The starting design is an 89-residue helical minibinder, set against a DUF721 domain-containing protein from a Candidatus Saccharibacteria bacterium.

Target sequence: MNELSDLLKQRTPQEPPQVAALKAYVKEKYNQAIQVQTNRTHYTIVVPGAALAGRLRTESAQITEHCSLDKKLVIRIGY

Starting binder: MSLKVRLWLKEARRVLSKYRNIIVKEMDSVYDGKRELRSFVRDIKKILKKKLSKTEFIIFDMHLNKMAEIELEKLEKALKAKAAAAAHQ

Modelled complex:
């Protein structure tokens, strides 16, 4: 690790631990890689189908507690 | 060109390319993105001015400026492509 790598790290946005936890949860339980988008008010999980979206919406309270989410969880279907 | 300067230029090329991708991901304005990339190049120079001799830094600075111009062009193209894709949405 050198000084230029350190400079890059200082300027790189860090993935919040909540986002990492969301990705791990869905990968572990459903073997599905997901995209997670964040803003000031919520986390958005992007999933490829309605069946998984429905299951995640049903589990929303469990996911919030397990991943220690500090914002609302929104599930969207997309690619 | 000395091996030391060559190795630092290789590392500078690597971090410049990675930071360009971060700027494209995080920003939408070509003006703001270019300003940010130029700020990053300035910080690279501050670091290497301390690590290189005066003669070595002159050579490093010359090559780094050429790399930076290439990266600024890539940055502008990427931001314009991002804006075009967003407008299609």
């Amino acid at each position: 690790m050198n000084e230029l790598s350190d400079l890059l790290k200082q300027r790189t946005p860090q993935e919040p631990p909540q986002v990492a936890a969301l990705k791990a949860y869905v990968k572990e339980k459903y073997n599905q890689a997901i995209q997670v988008q964040t803003n000031r008010t919520h986390y958005t999980i992007v999933v490829p189908g309605a069946a998984l979206a429905g299951r995640l919406r049903t589990e929303s309270a469990q996911i919030t507690e397990h991943c220690s989410l500090d914002k609302k969880l929104v599930i969207r279907i997309g690619y | 060109m000395s091996l030391k300067v060559r190795l630092w230029l290789k590392e500078a090329r690597r971090v410049l390319s990675k930071y360009r991708n971060i700027i494209v991901k995080e920003m939408d304005s070509v003006y703001d993105g270019k300003r940010e990339l130029r700020s990053f190049v300035r910080d690279i120079k501050k670091i290497l001015k301390k690590k290189l001799s005066k003669t070595e830094f002159i050579i490093f600075d010359m090559h780094l400026n050429k790399m930076a111009e290439i990266e600024l062009e890539k940055l502008e193209k990427a931001l314009k492509a991002k804006a075009a894709a967003a407008a299609h949405q």

The binder's first two helices cradle the target's N-terminal helix. Binder residues including V15, F40, I44, I47 and L48 cover the target's L4, L7 and L8, while the binder's E36, S39 and D43 gather around target R11. All structures and binding outcomes here are computed, not measured.

Each mutant is made from the best design so far, called the template, and compared with it.

## Mutant 1: E36D, L48N, K51L

In the binder's second helix, E36 forms a salt bridge with target R11, L48 rests against target L4, and K51 pairs with target E3. The triple variant is predicted to be far less able to bind. It has no reliable pose. Shortening an acid, making a hydrophobic contact polar and removing a charge could each contribute.

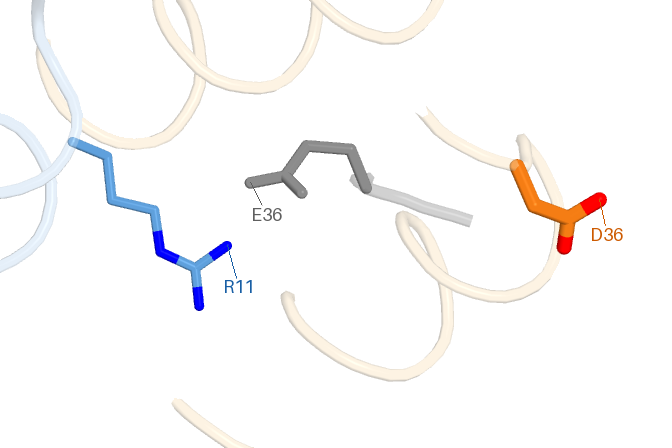
E36D overlaid on the template's pose, with the old side chain gray, the new one orange and target R11 blue. Only one of the repeated predictions is pictured each time, with dashes for its possible hydrogen bonds; some don't hold up in repeat predictions, and the text doesn't count them.

## Mutant 2: E11K, I47F, L48A

Binder E11, in the first helix, hydrogen-bonds to target N2 and S5. I47 touches target E3, L4 and L7, and L48 also meets L4. This form is predicted to perform far worse than the template. Its placement is uncertain, but the charge reversal and the reshaped surface around L4 are both plausible costs.

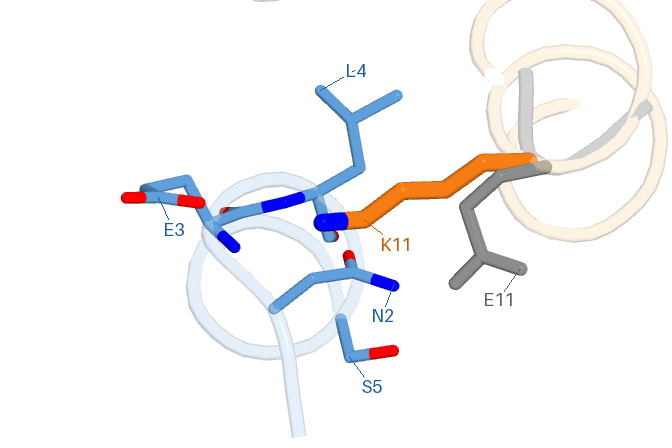
E11K in the template's pose, beside target N2, E3, L4 and S5.

## Mutant 3: W8Y

W8, in the binder's first helix, lies against target N2 and L4. W8Y has a roughly neutral influence on predicted binding, so the template stays. Tyrosine instead touches target M1 and hydrogen-bonds to E3, apparently an even trade.

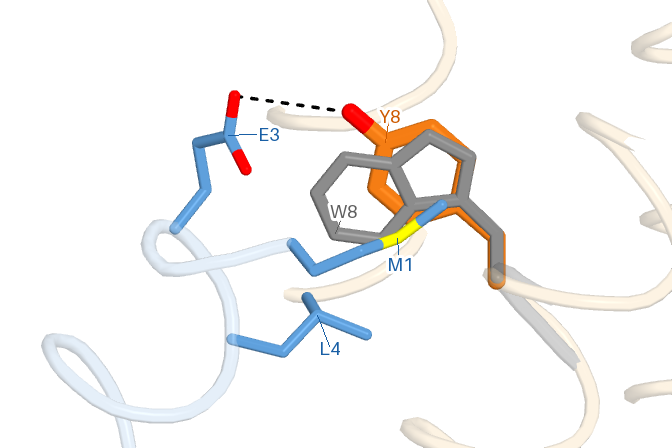
W8Y near target M1, E3 and L4, with the old binder laid onto the new pose.

## Mutant 4: Y31F

Y31F removes a hydroxyl from a second-helix residue with no steady target contact. The predicted verdict is a large loss. The mutant finds no convincing placement, and the starting contacts do not explain why.

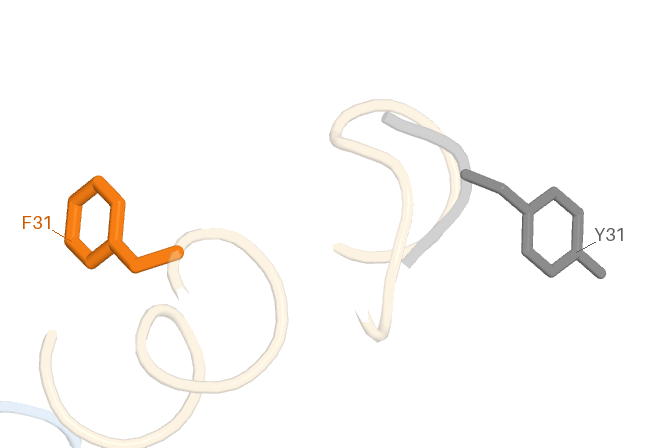
Y31F in the template's pose, with no target residue close enough to draw.

## Mutant 5: S39E

Binder S39, in the second helix, hydrogen-bonds to target R11. Carrying S39E, the binder is expected to bind far worse. No dependable pose emerges. Although glutamate can pair with arginine, it may crowd a site that already holds the binder's acidic E36 and D43.

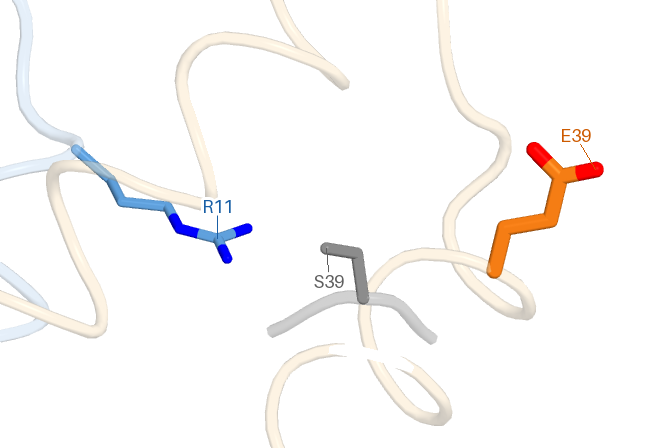
S39E in the template's pose, beside target R11.

## Mutant 6: W8Y, A12M, I47N

Binder W8 touches target N2 and L4, nearby A12 grazes L4, and I47 covers E3, L4 and L7. The variant is predicted to be less able to bind, and its pose is unresolved. Since W8Y alone is neutral, suspicion falls on methionine's bulk or asparagine's polarity beside the target's leucines.

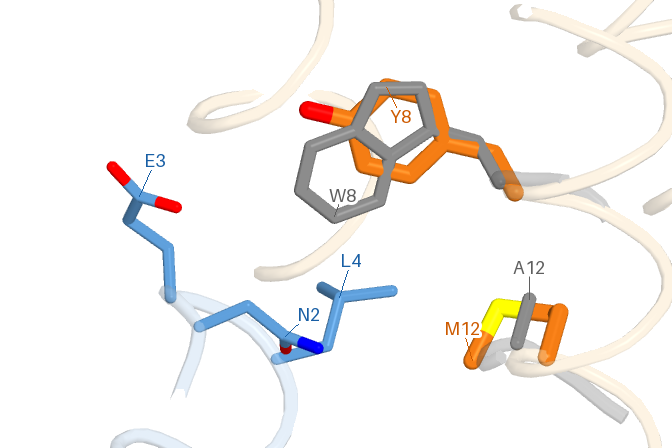
W8Y and A12M in the template's pose, near target N2, E3 and L4.

## Mutant 7: R20K

R20 sits in the binder's first helix without lasting target contact. The R20K form is predicted to perform far better, and becomes the template.

Lysine makes no steady contact either, but the pose shifts. Binder Y19 gains a hydrogen bond to target R11, and Y19 and I23 settle against target P13. Binder E11 and R14 lose their hydrogen bonds to target S5, and I22 leaves target T12. The benefit probably comes from this new seating, though how lysine encourages it is unclear.

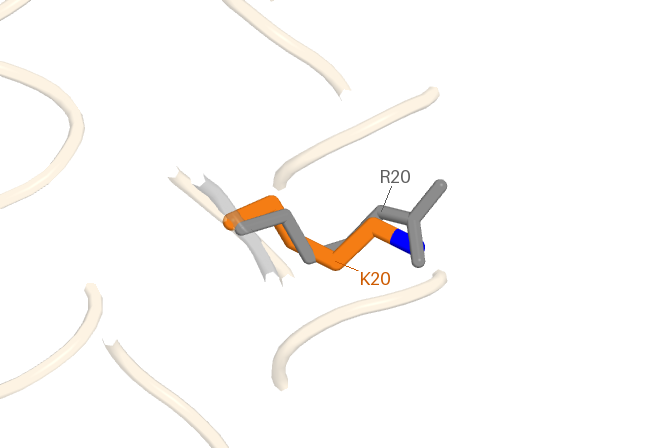
R20K with the old binder laid onto the new pose and no target residue close enough to draw.

## Mutant 8: Y31F

In the new template, binder Y31 lies against target T38, N39 and R40. Y31F strongly disfavors predicted binding, again leaving no trustworthy pose. The hydroxyl seems to matter in both backgrounds, though no hydrogen bond to the target accounts for it.

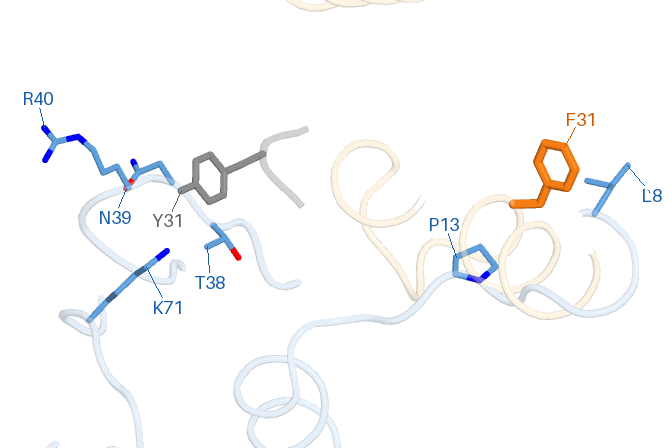
Y31F in the template's pose, with target residues including T38, N39 and R40.

## Mutant 9: M27F

M27, in the loop after the binder's first helix, touches target P13 and E15. The computed verdict on M27F is a large loss. Phenylalanine makes no steady contact, and the pose shifts: the bonds to target S5 return, while the recent gains at R11 and P13 vanish. The rigid ring may fit this template less easily than flexible methionine.

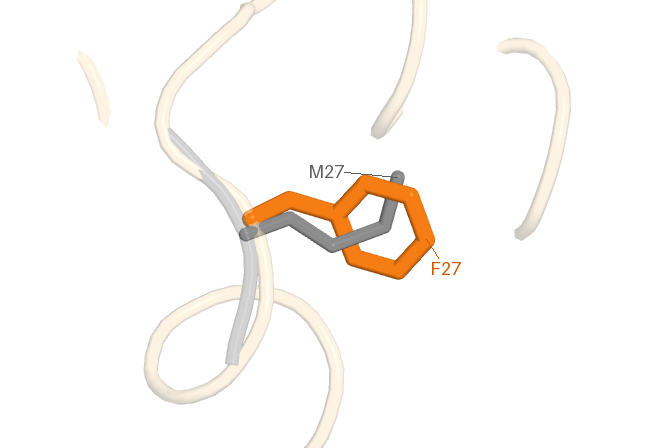
M27F with the old binder laid onto the new pose and no target residue in drawing range.

## Mutant 10: R14I, E36Q, Q89R

Binder R14 brushes target S5, and the terminal Q89 brushes target Y79. E36 pairs with target R11 and touches P13. Carrying these substitutions, the binder is predicted to bind worse.

I14 and R89 make no steady contact. Q36 keeps P13 and hydrogen-bonds to the backbone of target Q14, but the salt bridge goes, as does binder Y19's bond to R11. A looser hold on that arginine may be responsible, though no substitution is isolated.

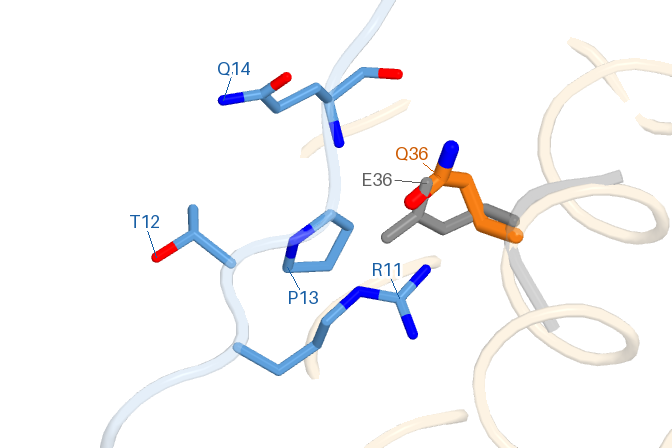
E36Q beside target R11, T12, P13 and Q14.

## Mutant 11: A86K

A86, in the binder's third helix, only skims target Q35 and Y79. The A86K variant is predicted to be far less able to bind. Lysine finds no steady partner, binder Y19 and I23 leave target P13, and Y19 loses its bond to R11. The added charge may unsettle the seating, but local contacts offer little explanation.

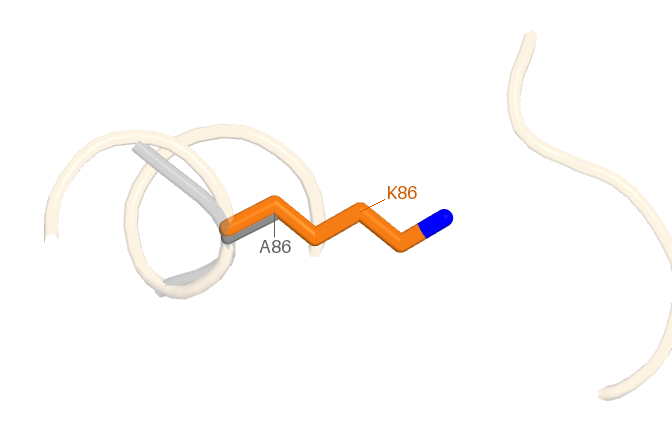
A86K with the old binder laid onto the new pose and no target residue near enough to show.

## Mutant 12: K18E

K18, in the binder's first helix, leans on target L8. The K18E form is expected to perform far worse than the template. Glutamate still touches L8, yet the pose shifts, again costing Y19 and I23 their newer contacts. The charge reversal may alter which seating is preferred.

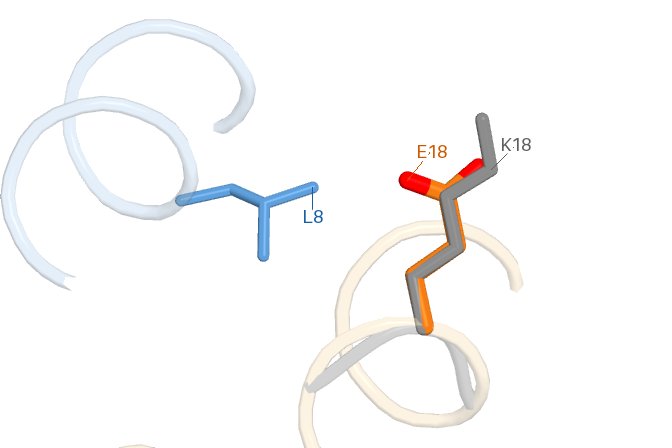
K18E beside target L8, with the old binder laid onto the new pose.

## Mutant 13: W8Y

Binder W8 now rests on target L4 alone. In this template, W8Y strongly disfavors predicted binding. Tyrosine hydrogen-bonds to target E3 but gives up L4 without picking up M1, and the newer Y19 and I23 contacts disappear. Uncompensated loss of packing may explain why a once neutral substitution is costly here.

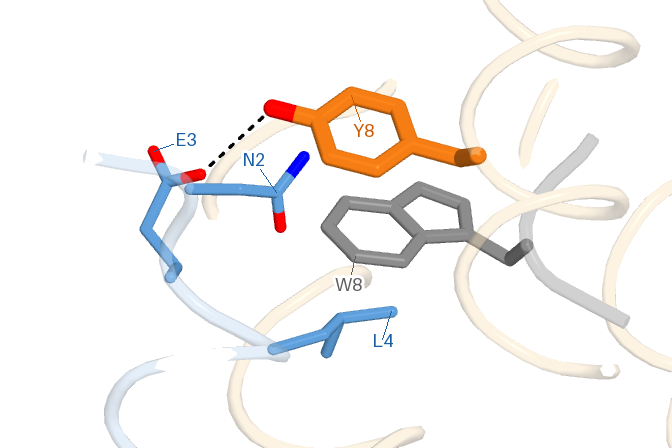
W8Y beside target N2, E3 and L4.

## Mutant 14: D28T

Binder loop residue D28 forms a salt bridge with target K23, touches Q35 and makes a backbone hydrogen bond to Q37. It also sits near the like-charged target E15. The predicted verdict on D28T is a large loss. Threonine holds none of these contacts, and the pose shifts. Aspartate's anchoring apparently outweighs any repulsion from E15.

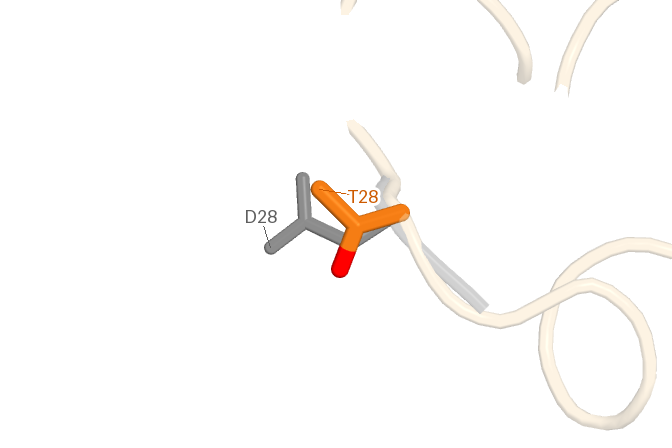
D28T with the old binder laid onto the new pose and no target residue close enough to draw.

## Mutant 15: W8Y, I22K, I47V

Binder W8 touches target L4, I22 in the first helix touches target P13, and I47 covers target E3, L4 and L7. Carrying all three substitutions, the binder is predicted to bind better, and this becomes the template.

Y8 meets target M1 and hydrogen-bonds to E3, while V47 keeps only E3. K22 retains P13 and hydrogen-bonds to the backbone of target L8 and R11. Binder D28 and S39 add backbone hydrogen bonds to target E15 and R11, respectively. Lysine may suit the exposed carbonyls at the end of the target's helix, but the gain belongs to the combination.

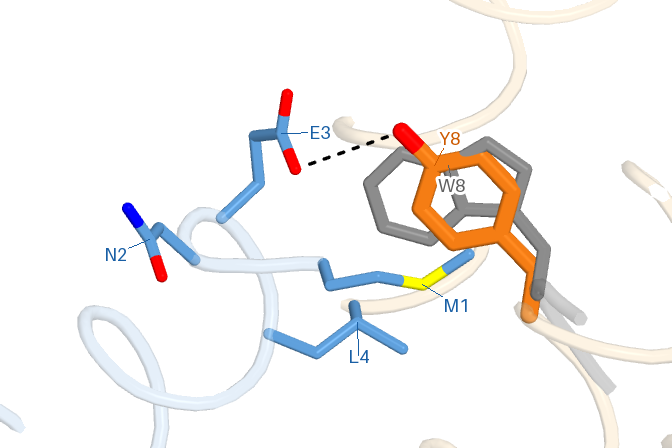
W8Y beside target M1, N2, E3 and L4.

## Mutant 16: A86L

Binder A86 now just grazes target Q35. The A86L variant is predicted to be about as able to bind, and is not kept. Leucine only brushes target Q35 and Y79, probably too lightly to matter, while binder K22 adds packing against target L8.

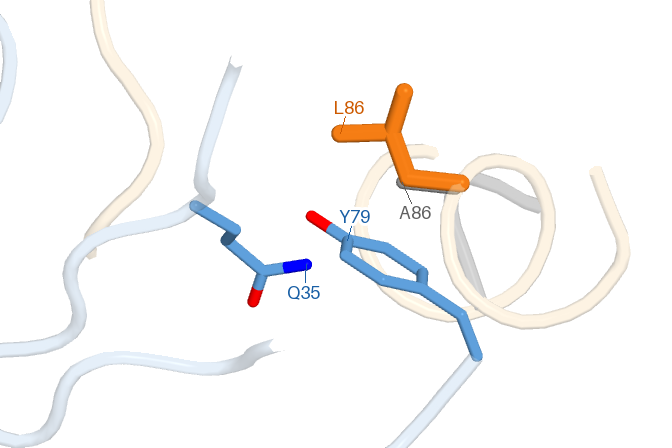
A86L near target Q35 and Y79.

## Mutant 17: M27F

Binder M27 now touches only target E15. The M27F form is predicted to perform on a par with the template, which stays. The ring lies along target P13, Q14 and E15, and binder A87 gains a backbone hydrogen bond with target Y79. This background seems to accommodate phenylalanine, although more contacts bring no clear gain.

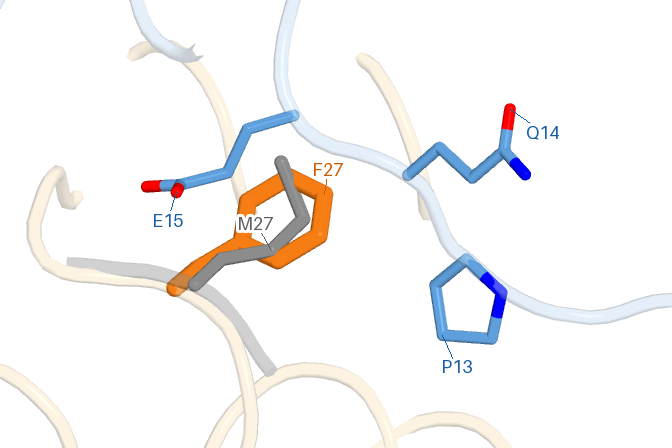
M27F beside target P13, Q14 and E15.

## The final design

The best design is mutant 15, carrying W8Y, R20K, I22K and I47V. It is predicted to bind far better than the start, with a confidently modeled interface.

Final binder: MSLKVRLYLKEARRVLSKYKNKIVKEMDSVYDGKRELRSFVRDIKKVLKKKLSKTEFIIFDMHLNKMAEIELEKLEKALKAKAAAAAHQ

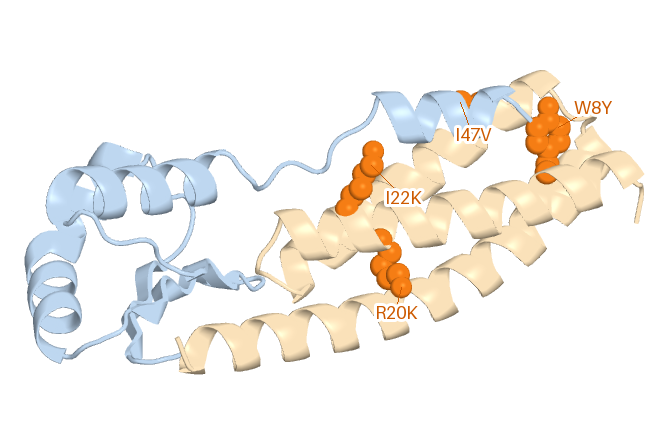
The final complex, with the target pale blue, the binder pale orange and side chains that differ from the start as orange spheres.

## What this target wants

The predictions favor hydrophobic cover for target L4, L7 and L8, supplied by binder V15, F40, I44 and L48, with K51 pairing with target E3 at the edge. Around target R11, they favor acids at binder positions 36 and 43, a small serine at 39 and a hydrogen-bonding tyrosine at 19.

The better-ranked designs also press binder Y19 and I23 against target P13, a seating that arrives with lysine at 20. They reach beyond the target's first helix, with binder D28 pairing with target K23 and binder Y31 lying along target T38 to R40. Lysine at 22, reaching the target's backbone, is favored in company with tyrosine at 8 and valine at 47.

The predictions argue against glutamate at binder positions 18 or 39, threonine at 28, phenylalanine at 31 and lysine at 86. Polar residues at 47 or 48 and changes to E36 also look risky, though they appear only in combinations. W8Y and M27F depend on their background, so each is best judged in the design that will carry it.